Client: What surface does the binder cover on this target, a DinB superfamily protein from Bacteroidota?

The target sequence: MQSQIENVKRTRIFLLDLVKDLTVAELNEVPEGFNNNIIWNLGHLVWAQQGICYLRAGMEPKVDASLLTPFRSGTKPEGLIDEPAIAVIKQALLSTIDQLEQDYAASIWQQYTAWTTRYGVELKSIEDALNFLLYHEGMHAGYIMALKRIVKPALVAG

The starting 63-residue minibinder: DEDEEFEKFLKSLTPEERERFREMFGEFFTNPEKPPFLEVLRGIFKAIKLLGMTKEEFMKKIK

The two are predicted to dock like this:
């Protein structure tokens, strides 16, 4: 399980590097044909990890509700997320995985309420949750890469 | 070569597999009949490589 958490962390680092050259406007752009944007997806990853790892285990989230409510499944961007809020989201992308690593090493999970994700995957333990989390991170990373290609196309004309 | 590998990935997708991807991201698109699907599939192809998986392994996990 430590290797799965490390791979989630590597994916989060990859995403932060991927978006580091994007402006506030680019992070907030909802491209034609899409219902959300890059910054929403970054917040959604924070929300999803907290839900999958902590809420489904009967625990309180490790982040403030302001980082969770706007990005839960079924929501979409409803206004500009400004530079201070973006910085908070970016910090949470790493700090939540650091906390997850510490908590797993400390064996804090006493139980996990079994449930089936919207993707049809049944999760019955924290270990199942960690395996699914890596796939969920990868799926959203791929989606974010697609959004970036649209909002910040290559500047060199071919 | 990456474009060539992506084209092989696209050709490898069955109609059922393509429909699974449409369902997976359906809420993210304003018009599910004309989604920007090719861009998303390219991102998914890159993500599968990032995870060190084959398409078949990935598709098994998202029945």
């Amino acid at each position: 399980m430590q290797s799965q958490i490390e791979n989630v962390k590597r994916t989060r680092i990859f995403l932060l590097d991927l978006v580091k050259d994007l402006t506030v406007a680019e992070l907030n752009e909802v491209p034609e044909g899409f219902n959300n944007n890059i910054i929403w997806n970054l917040g959604h990853l924070v929300w999803a990890q907290q839900g999958i790892c902590y809420l489904r285990a009967g625990m309180e989230p490790k982040v403030d509700a302001s980082l969770l409510t706007p990005f839960r499944s079924g929501t979409k961007p409803e206004g500009l997320i400004d530079e201070p809020a973006i910085a908070v989201i970016k910090q949470a992308l790493l700090s939540t995985i650091d906390q997850l690593e510490q908590d797993y090493a400390a064996s804090i999970w006493q139980q996990y309420t079994a449930w089936t994700t919207r993707y049809g995957v049944e999760l019955k333990s924290i270990e199942d949750a960690l395996n699914f989390l890596l796939y969920h991170e990868g799926m959203h990373a791929g989606y974010i890469m697609a959004l970036k290609r649209i909002v910040k196309p290559a500047l060199v004309a071919g | 070569d990456e474009d060539e590998e992506f084209e092989k990935f696209l050709k490898s997708l069955t109609p059922e597999e393509r429909e699974r991807f449409r369902e997976m991201f359906g809420e993210f698109f304003t018009n599910p009949e004309k989604p920007p699907f090719l861009e998303v599939l390219r991102g998914i192809f890159k993500a599968i490589k990032l995870l060190g998986m084959t398409k078949e392994e990935f598709m098994k996990k998202i029945k």

Consultant: It lies along the target helix bearing Tyr135, Met139 and Tyr143, and reaches the neighbouring loop of Gly33, Phe34 and Asn35. All structures and outcomes here are computed, with no experimental check. Each variant is compared with the parent, meaning the best design so far.

Client: Is predicted binding lower or higher after F28Y?

Consultant: Higher, so this becomes the parent. Like phenylalanine, the binder's loop residue Tyr28 makes a backbone hydrogen bond with the target's Asn35 and rests against Trp40, His140 and Tyr143. It also reaches Asn36, suggesting room for a hydroxyl at this aromatic patch's polar edge.

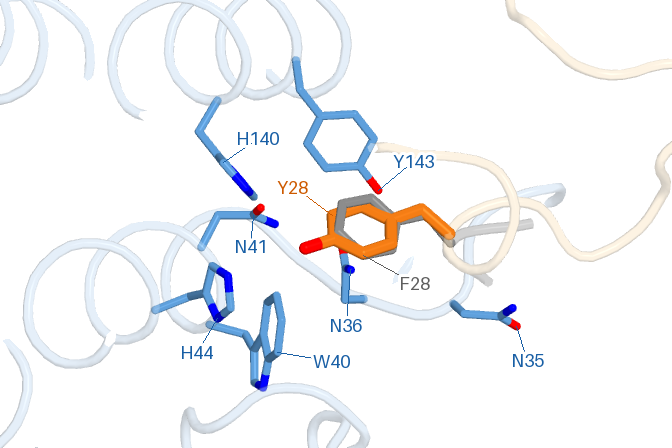
F28Y is shown with the old side chain gray, the new one orange, and target residues including Asn35, Asn36, Trp40 and Tyr143 blue. Throughout, dashed lines are the polar contacts of just the one model drawn; some don't hold up in repeat predictions, and the text doesn't count them.

Client: Would M53Y tighten or loosen the grip?

Consultant: Tighten it, in the prediction, and the swap is kept. The parent's Met53, in a loop, has no steady target contact. Tyrosine lies against the target's Asn7 and hydrogen bonds to it, probably putting an idle position to work.

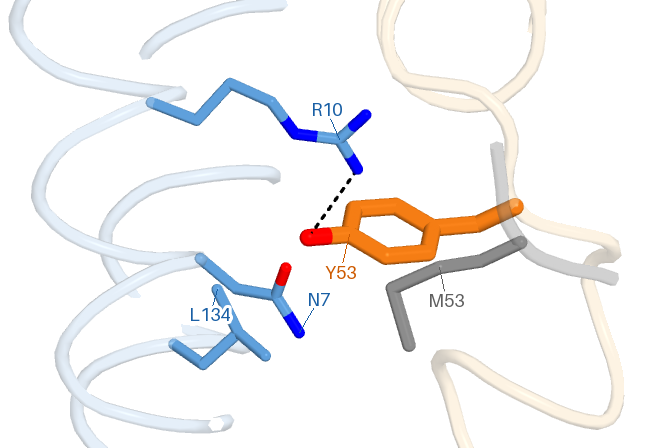
M53Y is shown near the target's Asn7, Arg10 and Leu134.

Client: Evaluate M24W, F25I, T30H and E39Q together.

Consultant: Predicted affinity falls sharply, and no reliable complex emerges. In the parent, Met24 and Phe25 of the second helix cover the target's Met139, Thr30 holds Gly33, and Glu39 pairs with Arg149. Reshaping that hydrophobic cover may be costly, but no single swap can be blamed.

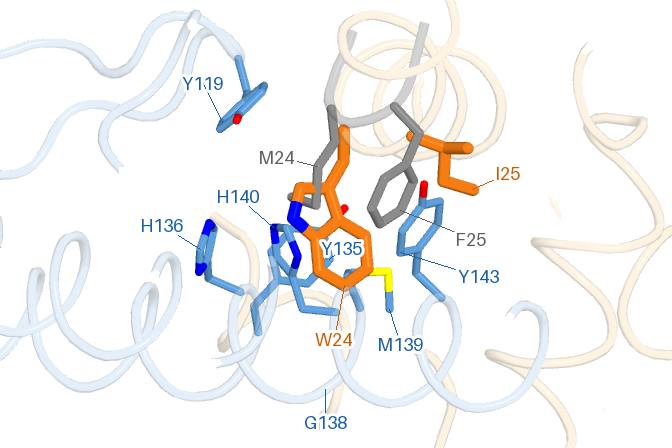
M24W and F25I are laid onto the parent's pose near the target's Tyr119, Met139 and Tyr143.

Client: Is binding lower or higher after Y28R?

Consultant: Far lower by prediction, with no trustworthy placement of the binder. A flexible, charged arginine presumably cannot replace the ring that sits against the target's Trp40, His140 and Tyr143.

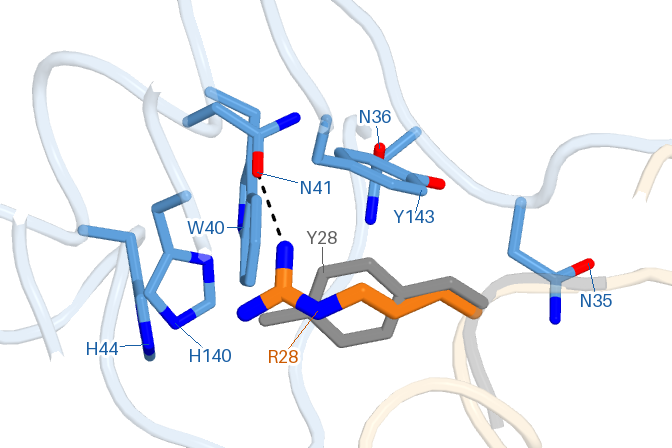
Y28R is shown with the target's Trp40, His140 and Tyr143.

Client: Would G43S tighten or loosen the hold?

Consultant: Loosen it greatly, the predictions say. Gly43, in the binder's third helix, only grazes the target. Serine adds hydrogen bonds to the backbone of the target's Gly142 and Ala146, yet binder Tyr53 loses its bond to Asn7, and Met59 and Lys61 lose packing. Even a small side chain may wedge these helices apart.

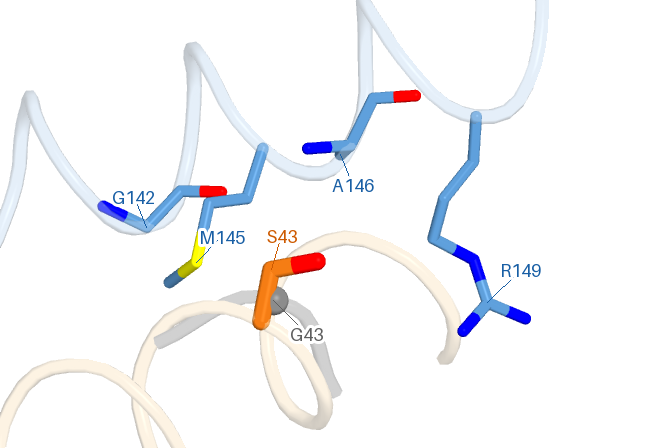
G43S is shown opposite the target's Gly142, Met145 and Ala146.

Client: How do M24T, E27Y, Y28W and L51V jointly affect affinity?

Consultant: Expected affinity drops steeply, and the docking is uncertain. The swaps shorten binder Met24 and Leu51, which contact the target's Met139 and Phe14 respectively, remove Glu27's salt bridge to the target's Arg118, and enlarge the ring at 28. Their effects cannot be separated.

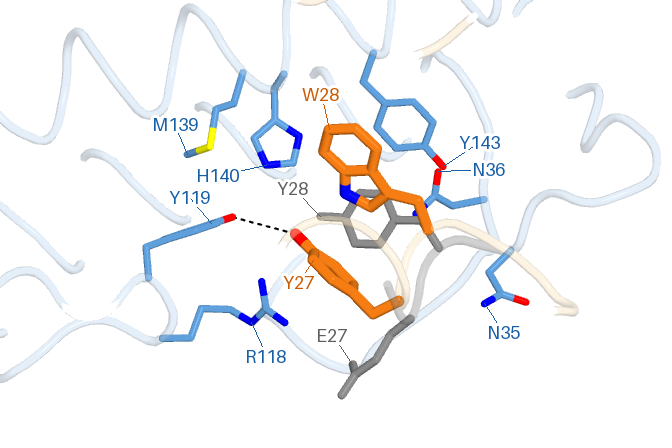
Y28W and E27Y are shown near the target's Asn35, Arg118 and Tyr143.

Client: Is binding lower or higher with F29W?

Consultant: Much lower, as modelled. This binder loop position keeps its backbone hydrogen bond to the target's Asn35, but neither it nor binder Thr30 still packs against the target's Phe34. The larger ring seems to fit poorly and disturb its neighbours.

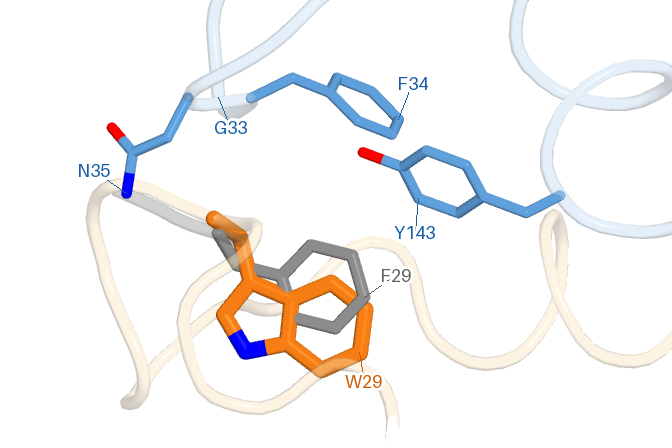
F29W is shown beside the target's Phe34, Asn35 and Tyr143.

Client: Would K61T tighten or loosen the grip?

Consultant: The prediction is a looser grip. Lys61, in the binder's fourth helix, hydrogen bonds to the target's Gln4 and leans on Asn131 and Leu134. Threonine merely brushes them, probably because it is too short.

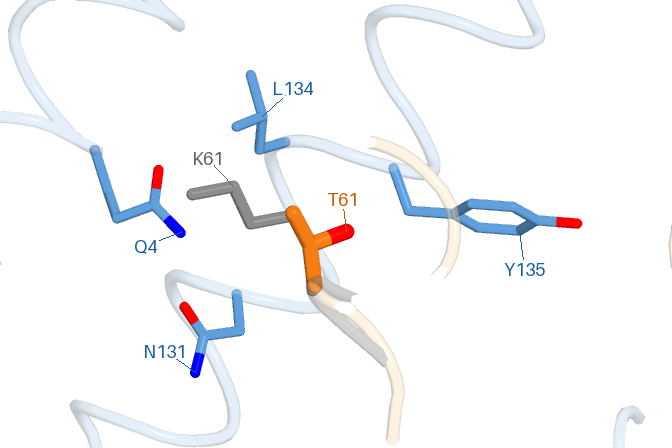
K61T is shown with the target's Gln4, Asn131 and Leu134.

Client: Assess the combination of F29Y, P36G, A47L and L51I.

Consultant: Computed affinity decreases greatly, leaving no dependable pose. In the parent, Phe29 and Pro36 both touch the target's Phe34, Ala47 meets Ala141, and Leu51 meets Thr11 and Phe14. Glycine might slacken the loop, but the cause is unresolved.

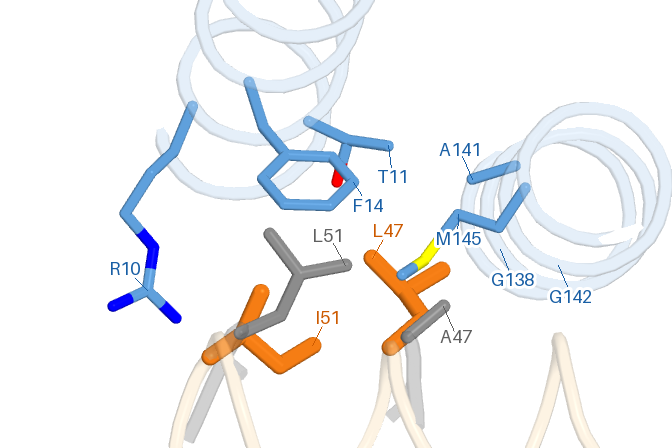
A47L and L51I are laid onto the parent's pose near the target's Thr11, Phe14 and Ala141.

Client: Is binding lower or higher after T30M?

Consultant: Predicted binding is lower. Binder Thr30 makes a backbone hydrogen bond with the target's Gly33 and nestles against Phe34. Methionine gives up both for a backbone bond to Asn35, and the binder shifts, losing packing along its second helix. A long, unbranched side chain may hold this loop less well.

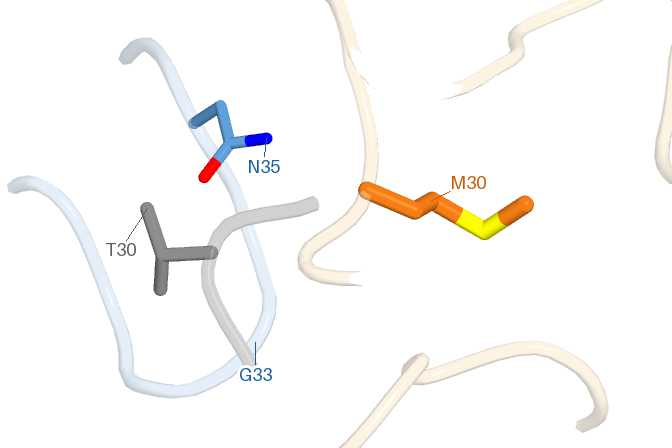
T30M is shown near the target's Gly33 and Asn35, with the old binder laid onto the new pose.

Client: Would A47Y tighten or loosen the hold?

Consultant: It is predicted to tighten it, giving a new parent. Alanine, in the binder's third helix, touches only the target's Ala141. Tyrosine also covers Gly138 and reaches Thr11, with which it hydrogen bonds. Those small target residues apparently leave space for a ring, and the gain seems to outweigh some contacts lost elsewhere.

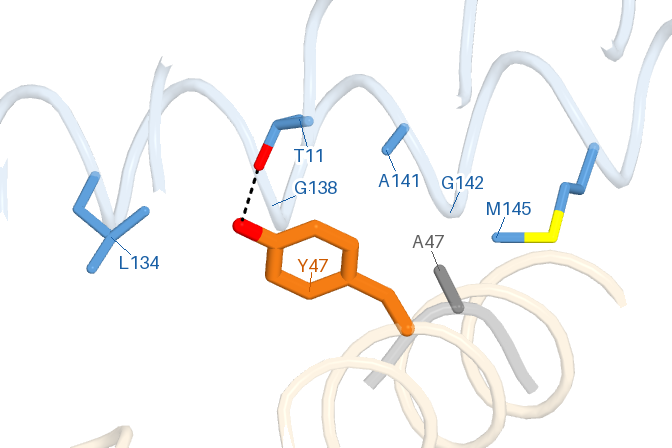
A47Y is shown among the target's Thr11, Gly138 and Ala141.

Client: Evaluate the effect of T30V.

Consultant: There is no discernible effect on predicted affinity, so the parent stays. Valine keeps the backbone bond to the target's Gly33 and the packing against Phe34. It shares threonine's compact, branched shape, which suggests that shape matters more than the hydroxyl.

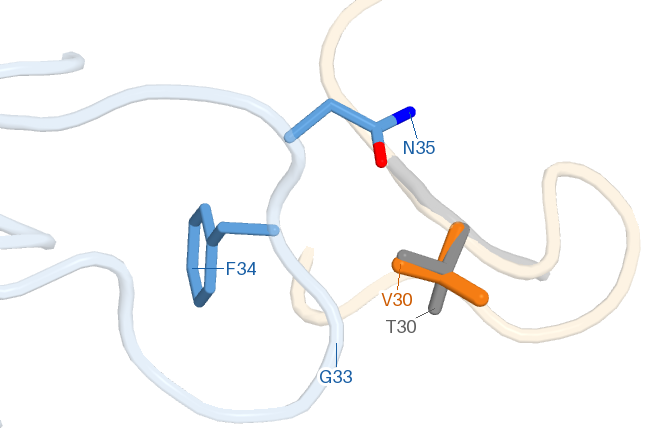
T30V is shown beside the target's Gly33, Phe34 and Asn35.

Client: Is binding lower or higher with T30V, E39A, L50D and K61L together?

Consultant: Higher in the prediction, and all four carry forward. Binder Leu61 gives up lysine's hydrogen bond to the target's Gln4 but packs against Asn131, Leu134 and Tyr135, while binder Tyr53 picks up a bond to Gln4. Val30 keeps threonine's contacts, Ala39 forfeits the salt bridge to the target's Arg149, and Asp50 lets go of Phe14. Leucine's hydrophobic packing is a plausible benefit, though no variant isolates it.

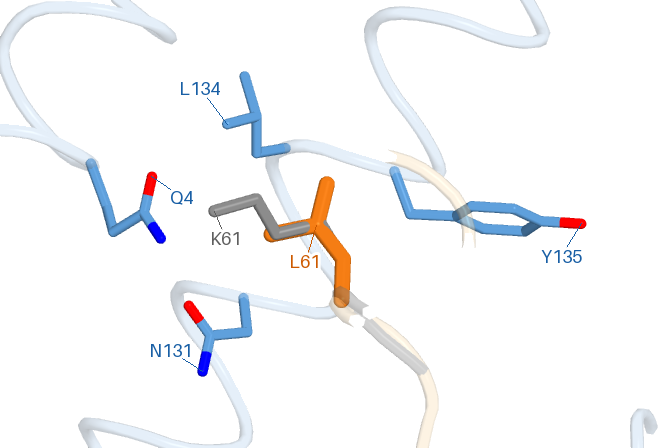
K61L is shown with the target's Gln4, Asn131, Leu134 and Tyr135.

Client: Would combining M24F, F29G, V40Y and G43Q tighten or loosen the grip?

Consultant: Loosen it severely, by prediction, with no convincing complex. The binder loses the ring that meets the target's Phe34 and gains bulk at 24, 40 and 43, facing Met139, Tyr143 and Gly142 respectively. Crowding at 43 would fit the serine result, but any of these swaps could contribute.

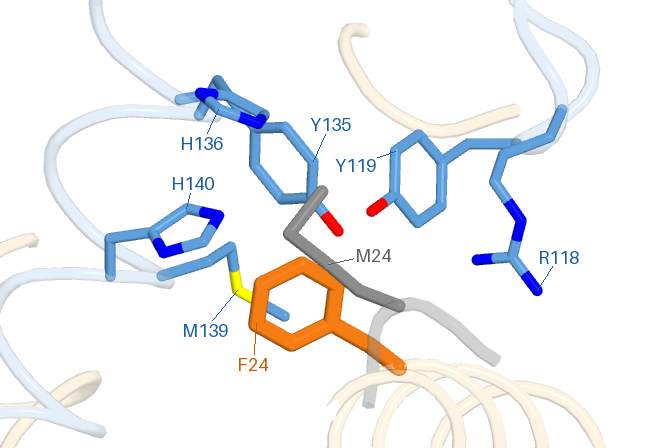
M24F is shown near the target's Tyr119, Tyr135, His136 and Met139.

Client: What does E27N do to affinity?

Consultant: Nothing discernible in the predictions, and it is not adopted. In this parent, the loop residue Glu27 holds the target's Asn35 through its own backbone, which asparagine does equally well.

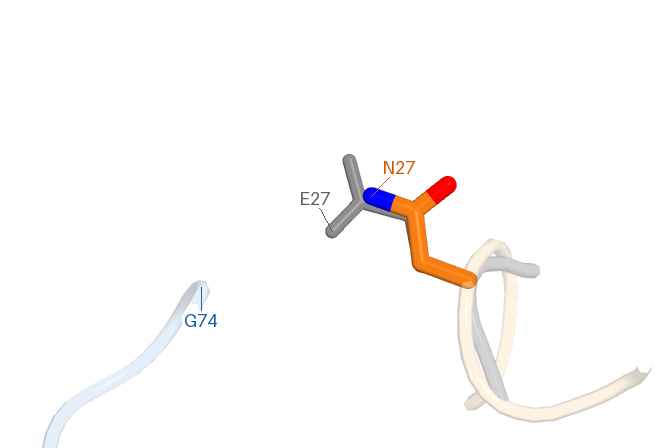
E27N is shown with the target's Gly74.

Client: Is binding lower or higher after E27D, Y47A, L51I and L61H?

Consultant: Far lower, as computed. Binder Ala47 loses the target's Thr11 and Gly138, and His61 loses Leu134 and Tyr135. Asp27 retains its bond to the target's Asn35, while Ile51 trades Asn7 for Arg10, Thr11 and Phe14. Undoing the helpful tyrosine at 47 probably contributes, although the blame cannot be apportioned.

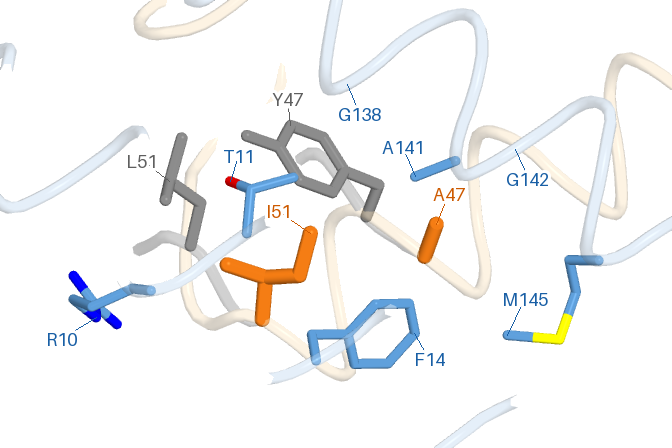
Y47A and L51I are shown near the target's Thr11, Phe14 and Ala141.

Client: Would F29I tighten or loosen the hold?

Consultant: Loosen it, according to the prediction. Isoleucine still touches the target's Phe34 and Tyr143, but the backbone bond to Asn35 disappears, and binder Tyr28 exchanges its contact with the target's Asn36 for a hydrogen bond to His44. Since tryptophan also fares poorly, phenylalanine's particular shape may best seat this loop.

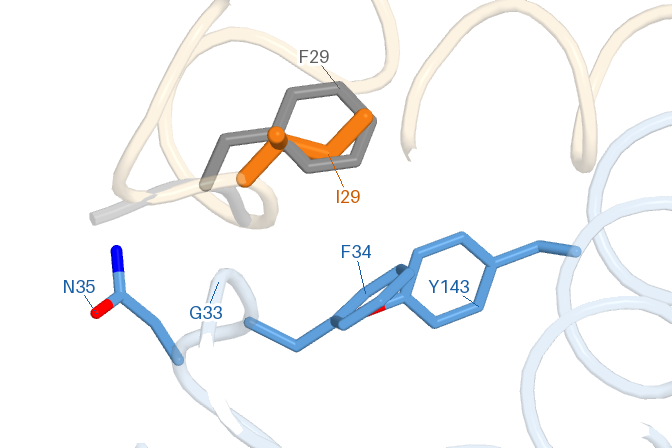
F29I is shown beside the target's Phe34, Asn35 and Tyr143.

Client: Which design comes out best overall?

Consultant: The one carrying F28Y, T30V, E39A, A47Y, L50D, M53Y and K61L. Its predicted binding is far better than the starting design's, and its interface is modelled with confidence.

Its sequence: DEDEEFEKFLKSLTPEERERFREMFGEYFVNPEKPPFLAVLRGIFKYIKDLGYTKEEFMKLIK

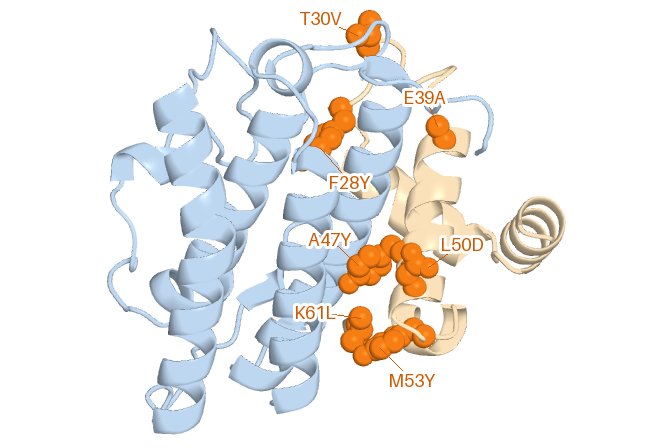
The final complex is shown with the target pale blue, the binder pale orange, and side chains that differ from the start as orange spheres.

Client: So what does this target want from a binder?

Consultant: The predictions favor a hydrophobic cover over the target's Tyr135, Met139 and Tyr143, supplied here by binder residues including Met24, Phe25, Val40, Ile44 and Phe58. Beside it, they favor a binder loop whose backbone bonds to the target's Gly33 and Asn35, with tyrosine at 28, phenylalanine at 29 and compact threonine or valine at 30. Binder tyrosines at 47 and 53 add packing and hydrogen bonds to the target's first helix, at Thr11, Asn7 and Gln4. Position 61 appears to need reach, from lysine or leucine, and 43 is best left as glycine.

They disfavor arginine at binder position 28, tryptophan or isoleucine at 29, methionine at 30, threonine at 61 and even serine at 43. The salt bridges to the target's Arg118 and Arg149 look dispensable, since the best design has neither.